Scientist: The target is flagellar assembly factor FliW: MKIATKYHGDIEIHEKDIVRFEQGIPGFLEEKQFVLLPLEDTPFIILQSVNTPALGFVLIEPFSYFPTYEIDLDDNTLEQLQITGEQDVALYVILTVADPFDDTTANLQAPIVINVHKRLGKQVILTNTNYKTKHRLFPEKVAK

The starting antibody Fv, numbered sequentially along each chain, is: VH: QITLKESGPTLVKPTQTLTLTCTVSGFSLTKLLVHWIRQPPGKALEWLGVIITPRLIIYNAAFMSRLTITKDNSKNQVVLTMNNMDPVDTATYYCARFIKKKYAFAYWGQGTLVTVSS VL: DIQMTQSPSSLSASVGDRVTITCKASQDISTDLAWYQQKPGKAPKLLIYDASTRLTGVPDRFSGSGYGTDFTFTISSLQPEDIATYFCQQHFIFLITFGQGTKLEIK

Structure prediction before any mutation:
């Protein structure tokens, strides 16, 4: 099937590539169908709405940039995503891309969790952690 | 055969706008990235920026107020525009292809020397 | 941002000598470091990426090593055609920084 996208133009996708967000995403509760589209030669992956071309979230895999990042998924999330082991899980965080790019932040408090085998996804809001919605991706510049 | 070639003026007056074009062959700009890098005479290389998509362009913060990078996939061209040129902007300007798996620039254009002088 | 400091800034050596150039990063960059050769009037040429991997076609006399903040580039037996300036380069999600270069000359 053909879809319009925010960053990739018009593309052809297979229905098997669609990841279902049964509860939508906070702020976009009616958006239930997404596809993961890598930006070639970048670490970025776009979570693209199938139905809304202007809606695409810029994702990264957090462990390369936040080596101590860790999360515990609660039983409700494991059940909703039908997760049976670590091999089912892909973990991403949403970037807020800034201008200048050096000021870009990552939302470590609310990762995107995907069961790659069942093609189910959820934005999980973490509790009982010190993670914030705006962690700098890059170190602040030191004046000098 | 992968090639990149910079073209544009070699002499620009102070305050004028520089426009350089990188023409590529042997790969698709819809899938692979071209960066702009410059080298003042006798000095280190300075990364200027990259256009990933028309809606996602990353500039070196030191230059971003003066830079615009665009691309035209049908012409295999990436265009650098730099406003308000100053004699300190005299440099050889390169376009180069970044290879993500190498985290490095494996293919470079020959470069074009741009002199900014009255 | 990440600063790259090369040492030495210039170096004179004889044909056949072992040559060593270092780069130090201002923070841990794992192995995300490349080495380039640049001859006068020419574009840089990639020699080594991922700290230690030679690009196909690069002679065995060129090698790299290091991890974290301290990286070394070595020419095991200097040849006359190796006269050039050598640069390191790091990459952190499009914030690309080059070392200031090491000019290598033959005695």
């Amino acid at each position: 099937m053909k879809i319009a996208t925010k960053y990739h133009g018009d593309i052809e996708i297979h229905e098997k590539d669609i990841v279902r967000f049964e509860q939508g995403i906070p702020g976009f509760l009616e958006e239930k169908q997404f596809v993961l589209l890598p930006l070639e030669d970048t670490p970025f992956i776009i979570l693209q709405s199938v139905n809304t071309p202007a809606l695409g979230f810029v994702l990264i895999e957090p462990f390369s940039y936040f080596p101590t990042y860790e999360i515990d998924l609660d039983d409700n999330t494991l059940e909703q995503l039908q997760i049976t082991g670590e091999q089912d899980v892909a973990l991403y965080v949403i970037l807020t891309v800034a201008d200048p790019f050096d000021d870009t932040t990552a939302n470590l408090q609310a990762p995107i969790v995907i069961n790659v085998h069942k093609r189910l996804g959820k934005q999980v809001i973490l509790t009982n952690t010190n993670y914030k919605t705006k962690h700098r991706l890059f170190p602040e510049k030191v004046a000098k | 055969q992968i090639t990149l070639k910079e073209s544009g003026p070699t002499l620009v007056k102070p305050t004028q706008t520089l426009t350089l074009t990188c023409t590529v062959s042997g790969f698709s700009l819809t899938k692979l990235l071209v960066h702009w890098i410059r080298q003042p005479p006798g000095k280190a290389l300075e990364w200027l920026g990259v256009i990933i998509t028309p809606r996602l362009i990353i500039y070196n913060a030191a230059f971003m107020s003066r830079l615009t990078i665009t691309k035209d996939n049908s012409k295999n061209q990436v265009v650098l525009t730099m406003n308000n040129m100053d004699p300190v902007d005299t440099a050889t300007y390169y376009c180069a292809r970044f290879i993500k798996k190498k985290y490095a620039f494996a293919y470079w254009g020959q470069g074009t020397l741009v002199t900014v002088s009255s | 941002d990440i600063q790259m400091t090369q040492s030495p800034s210039s170096l004179s050596a004889s044909v056949g000598d072992r040559v060593t150039i270092t780069c130090k990063a201002s923070q841990d960059i794992s192995t995300d470091l490349a080495w380039y050769q640049q001859k006068p009037g020419k574009a840089p040429k990639l020699l080594i990426y991922d700290a230690s991997t030679r690009l196909t076609g690069v002679p065995d006399r060129f090698s790299g090593s290091g991890y974290g903040t301290d990286f070394t580039f070595t020419i095991s037996s200097l040849q006359p055609e190796d006269i050039a300036t050598y640069f390191c380069q790091q990459h952190f999600i499009f914030l690309i920084t080059f070392g200031q270069g090491t000019k290598l000359e033959i005695k």

Colleague: However plausible they look, the structures and binding effects here are computed, not measured.

Scientist: Which direction does predicted binding move with VH Leu33Lys/Ile58Val?

Colleague: Sharply downward, so the starting design remains our reference, the best so far. There, VH Leu33 in CDR-H1 rests against target Asp41, and VH Ile58 in CDR-H2 against target Phe44 and Phe101. The candidate has no reliable bound model, so its contacts are unknown. Valine may be too short for the two aromatic rings, or lysine may fit poorly despite the nearby acid, but the two effects cannot be separated.

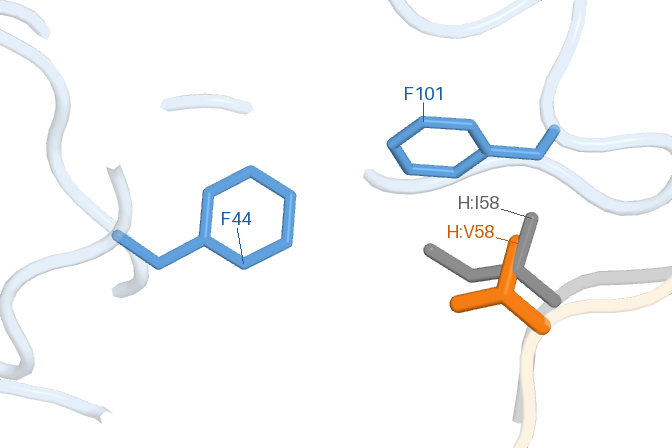
VH Ile58Val, overlaid on the earlier design's pose near target Phe44 and Phe101, with the old side chain gray, the new one orange and target residues blue. These views use one predicted model apiece and draw its polar contacts as dashes; the text counts only contacts that most of the models share.

Scientist: Where does VH Leu32Arg land relative to the reference?

Colleague: Above it in the predictions, and it becomes the new reference. Leucine at this CDR-H1 position only grazes target Asp41, whereas arginine forms a salt bridge with it. A long, positively charged side chain probably suits this acidic FliW loop, which also carries Glu40, better than a hydrocarbon does.

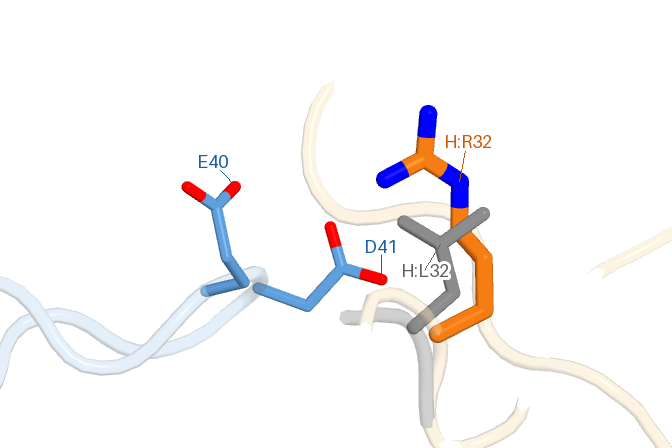
VH Leu32Arg beside target Glu40 and Asp41.

Scientist: Up, down or flat: predicted binding after VH Arg32His?

Colleague: Down, so arginine stays. Histidine still reaches target Asp41, but a hydrogen bond replaces the salt bridge. Being shorter and mostly uncharged at neutral pH, it presumably offers the carboxylate less attraction.

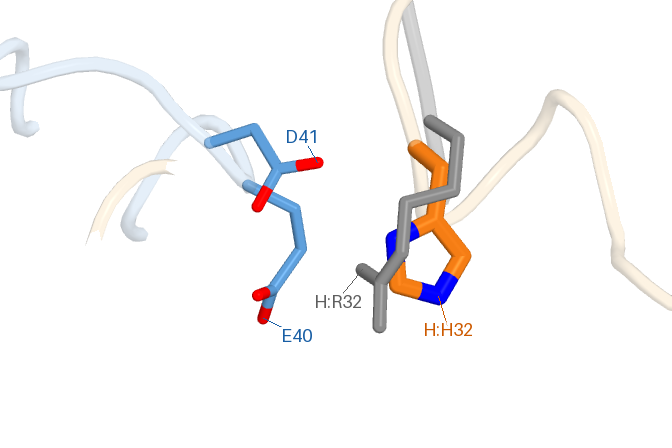
VH Arg32His with target Glu40 and Asp41.

Scientist: In your view, is VH Arg32Glu a gain or a loss?

Colleague: A large predicted loss, and the reference stands. Where arginine pairs with target Asp41, this candidate yields no trustworthy placement on FliW. Glutamate would bring a negative charge to an already acidic loop, so repulsion is a reasonable inference.

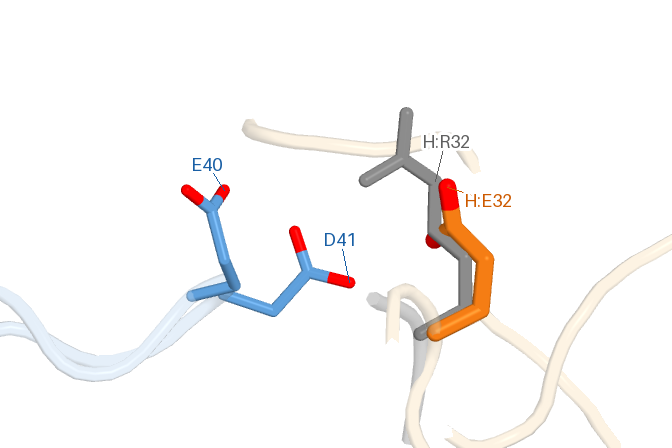
VH Arg32Glu, superimposed on the earlier design's pose, with target Glu40 and Asp41.

Scientist: Is modelled binding lower or higher after VH Arg32Asn?

Colleague: Much lower, so arginine is kept. Again there is no dependable complex to inspect. Asparagine is neutral, so repulsion cannot account for every loss here, and even the original leucine allows a bound model without a salt bridge. A short polar residue may supply neither arginine's charge and reach nor leucine's nonpolar bulk.

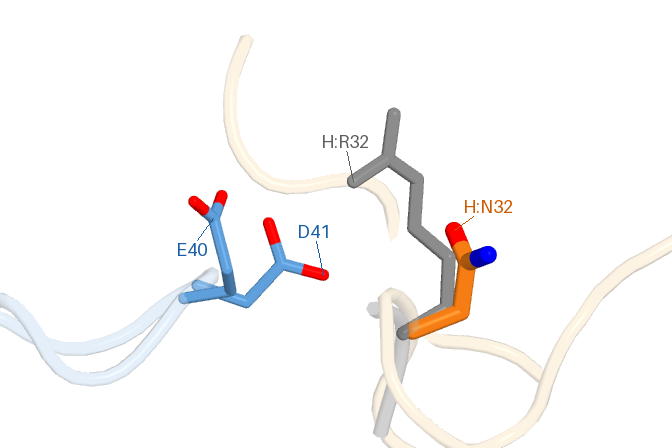
VH Arg32Asn, placed on the earlier design's pose, with target Glu40 and Asp41.

Scientist: Evaluate the effect of VH Thr53Ile on affinity.

Colleague: Predicted affinity falls steeply, and the substitution is dropped. VH Thr53 in CDR-H2 lies against target Tyr7, while the isoleucine candidate cannot be positioned with confidence. Both residues branch at the beta carbon, so the lost hydroxyl or the extra bulk may matter, but no contacts are available to settle it.

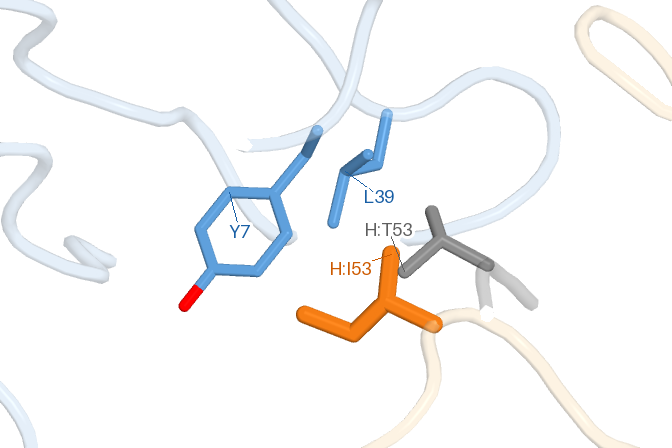
VH Thr53Ile near target Tyr7 and Leu39.

Scientist: Which way does predicted binding move with VL Phe94Met?

Colleague: Strongly upward, making this the reference. In CDR-L3, both phenylalanine and methionine sit against target Thr42, Pro43 and Phe44, so the local partners alone do not explain the gain. Elsewhere, VL Asp1 gains a backbone hydrogen bond to target Asp102, and VL Gln27 meets target Pro139. Perhaps the slimmer, flexible methionine preserves the packing while letting VL settle more closely onto FliW.

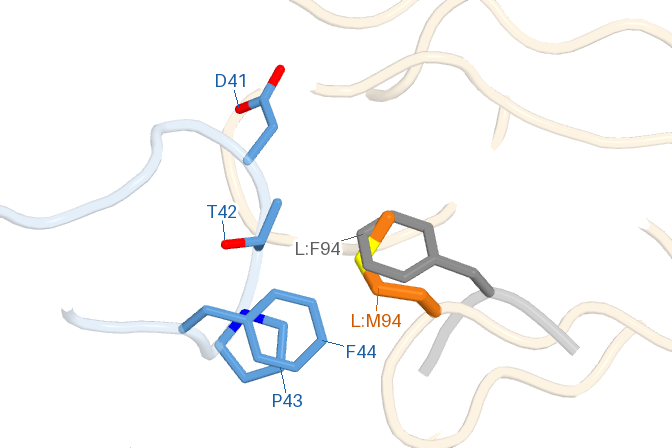
VL Phe94Met with target Asp41, Thr42, Pro43 and Phe44.

Scientist: Where does VH Leu56Phe stand against the reference?

Colleague: On par in the predictions, so leucine stays. This CDR-H2 leucine touches target Tyr7 and Phe44. Phenylalanine keeps both and adds target Leu39, Val58, Val97 and Phe101. That wider hydrophobic contact brings no clear benefit, and the contacts do not reveal why.

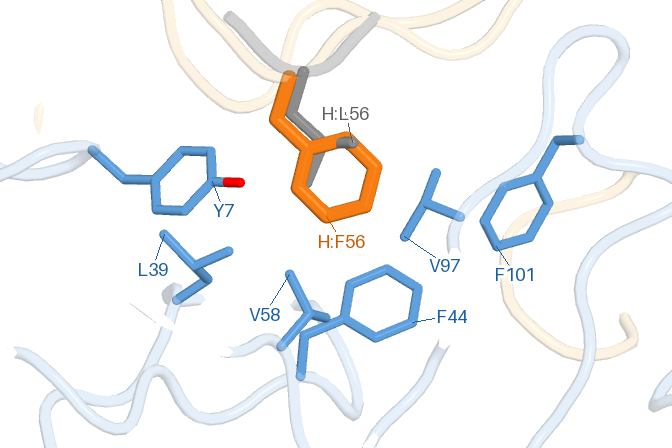
VH Leu56Phe among target Tyr7, Leu39, Phe44, Val58, Val97 and Phe101.

Scientist: Is binding expected to be up, down or flat after VH Tyr103Val?

Colleague: Flat, and the reference is unchanged. VH Tyr103 in CDR-H3 leans on target Thr42 and hydrogen-bonds to its backbone, whereas valine makes no lasting contact with FliW. The tyrosine's interactions seem to contribute little overall, possibly because a hydrogen bond across an interface largely replaces one to water.

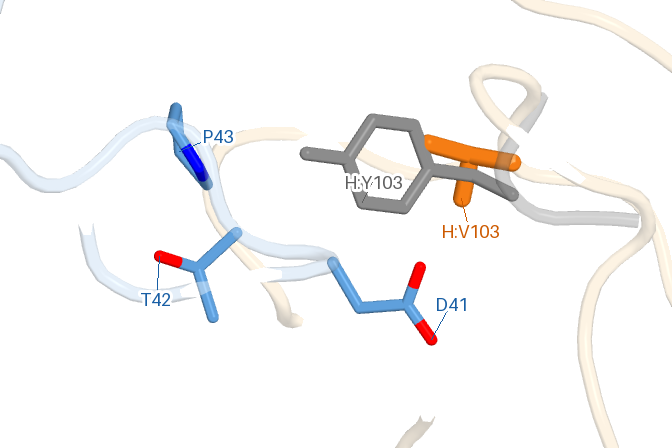
VH Tyr103Val near target Asp41, Thr42 and Pro43.

Scientist: Would you call VH Phe98Lys/Tyr103Pro a gain or a loss?

Colleague: A heavy loss as computed, so neither is kept. In the reference, VH Phe98 just brushes target Asp41 and VH Tyr103 engages target Thr42. The candidate has no convincing bound arrangement. Since valine is tolerated at VH 103, losing the tyrosine's contacts is unlikely to be the whole cause. Proline could distort CDR-H3, or lysine could upset packing that supports the loop, but neither is tested alone.

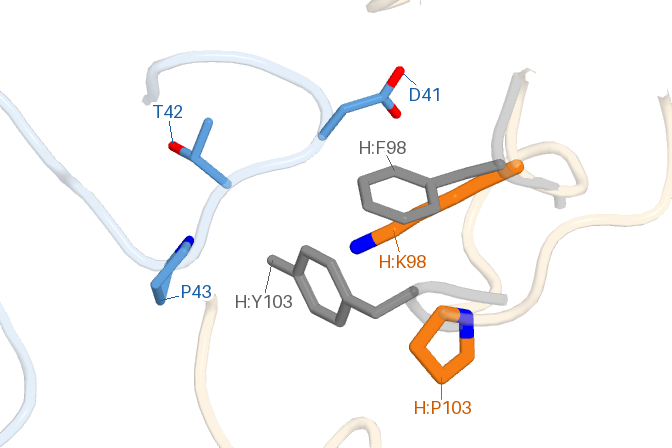
VH Phe98Lys/Tyr103Pro with target Asp41, Thr42 and Pro43.

Scientist: Is predicted binding lower or higher after VL Asp32Met/Ile93Leu?

Colleague: Higher, and both substitutions enter the reference. VL Asp32 in CDR-L1 has no persistent target contact, while methionine reaches Ser64 and Tyr65 on a FliW helix. At VL 93 in CDR-L3, leucine keeps isoleucine's partners: target Phe44, Tyr65, Phe101, Leu137 and Phe138.

Further off, VL Gln27 gains a hydrogen bond to the backbone of target Leu137, VL Ile2 meets target Phe138, and VH Tyr103 meets target Pro43, although VH Leu56 loses touch with target Phe44. Methionine's new packing may help, as may leucine's different branching within the hydrophobic patch, so the credit belongs to the pair.

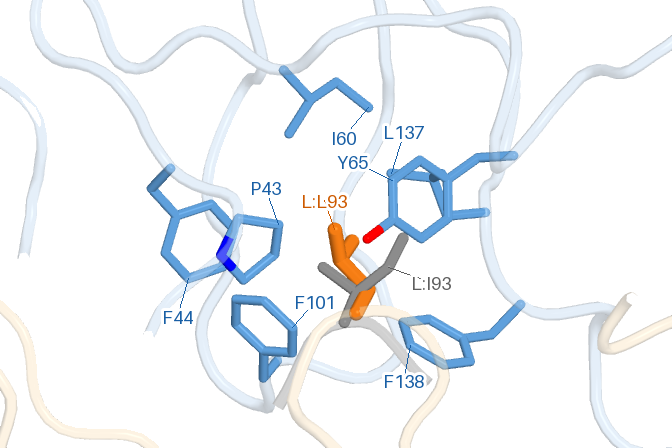
VL Ile93Leu among target Pro43, Phe44, Ile60, Tyr65, Phe101, Leu137 and Phe138.

Scientist: Assess what VH Ile58Tyr/VL Gln27His does to affinity.

Colleague: Computed affinity decreases greatly, and the reference holds. Tyrosine contacts target Phe44 and Phe101, as isoleucine does. Histidine, in CDR-L1, stays against target Pro139 but lacks glutamine's hydrogen bond to the target Leu137 backbone. Packing also disappears between VH Ile52 and target Phe44, VH Leu56 and target Tyr7, and VL Phe92 and target Leu137. The bulkier tyrosine may push its neighbours away, though the missing hydrogen bond could matter too.

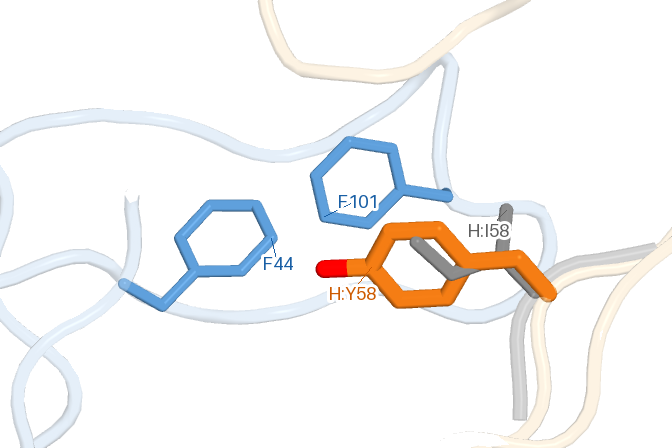
VH Ile58Tyr beside target Phe44 and Phe101.

Scientist: In which direction does modelled binding go with VH Ile58Tyr/VL Gln27Leu?

Colleague: Far downward, so this pair is set aside too. Tyrosine again meets target Phe44 and Phe101. Leucine retains target Pro139, but its side chain cannot hydrogen-bond to target Leu137. VH Lys100 gains contact with target Asp41, yet VH Tyr103 loses its hydrogen bond and packing with target Thr42, and VH Arg32 loses its salt bridge, which in the current reference is to target Glu40. Both tyrosine candidates also remove VL Gln27, so either change could be responsible.

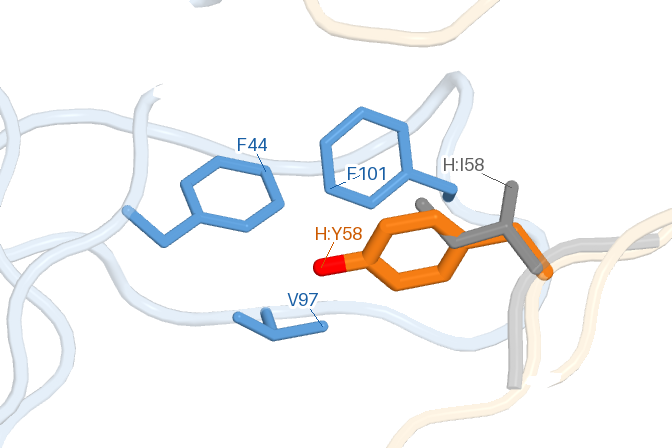
VH Ile58Tyr with target Phe44, Val97 and Phe101.

Scientist: Where does VH Ile52Leu land relative to the reference?

Colleague: About level in predicted binding, so isoleucine stays. In CDR-H2 it contacts target Leu39, Thr42 and Phe44, and leucine keeps the latter two. VH Arg55 also loses a hydrogen bond to the backbone of target Lys6. The site apparently tolerates a differently branched aliphatic residue of the same size.

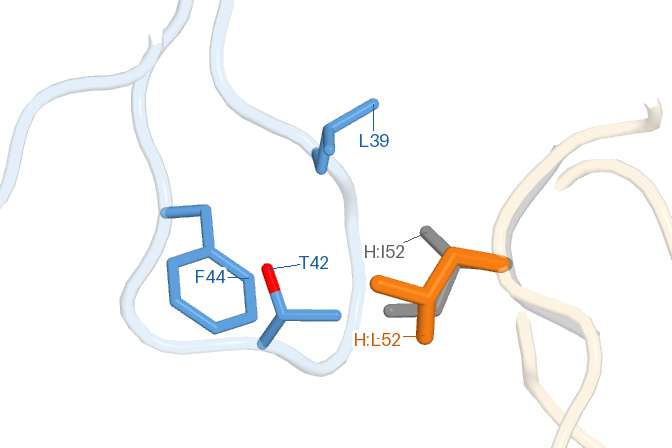
VH Ile52Leu with target Leu39, Thr42 and Phe44.

Scientist: Which design is best overall?

Colleague: The one carrying VH Leu32Arg and VL Asp32Met/Ile93Leu/Phe94Met. It is predicted to bind far better than the start, with a confidently modelled interface. Its sequence is: VH: QITLKESGPTLVKPTQTLTLTCTVSGFSLTKRLVHWIRQPPGKALEWLGVIITPRLIIYNAAFMSRLTITKDNSKNQVVLTMNNMDPVDTATYYCARFIKKKYAFAYWGQGTLVTVSS VL: DIQMTQSPSSLSASVGDRVTITCKASQDISTMLAWYQQKPGKAPKLLIYDASTRLTGVPDRFSGSGYGTDFTFTISSLQPEDIATYFCQQHFLMLITFGQGTKLEIK

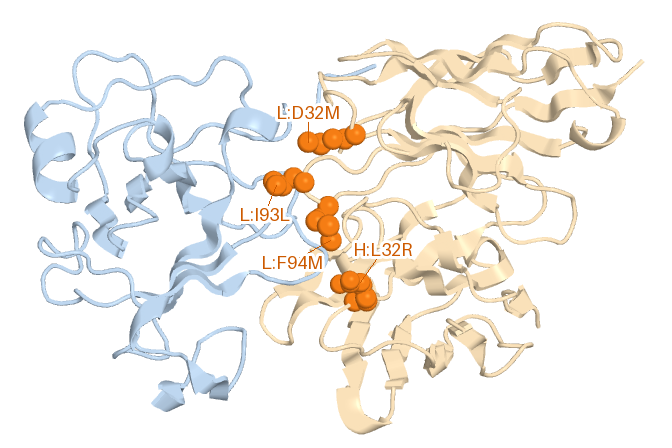
The whole final complex, with FliW pale blue, the Fv pale orange and the side chains that differ from the start as orange spheres.

Scientist: What does FliW want from a binder?

Colleague: The predictions favor hydrophobic coverage of target Phe44, Tyr65, Phe101, Leu137 and Phe138, shared among VL Phe92, Leu93, Met94 and Leu95 and VH Ile52 and Ile58. They prefer flexible methionine to phenylalanine at VL 94, and reward VL Met32 together with VL Leu93. Facing target Glu40 and Asp41, they favor long, positive arginine at VH 32 over leucine, histidine and especially glutamate or asparagine.

They argue against isoleucine in place of VH Thr53, next to target Tyr7. From paired substitutions only, they also suggest keeping VH Leu33, VH Ile58 and the hydrogen-bonding VL Gln27, and avoiding lysine at VH 98 with proline at VH 103. Leucine at VH 52, phenylalanine at VH 56 and valine at VH 103 are tolerated without benefit, so adding or removing contacts does not by itself decide predicted binding.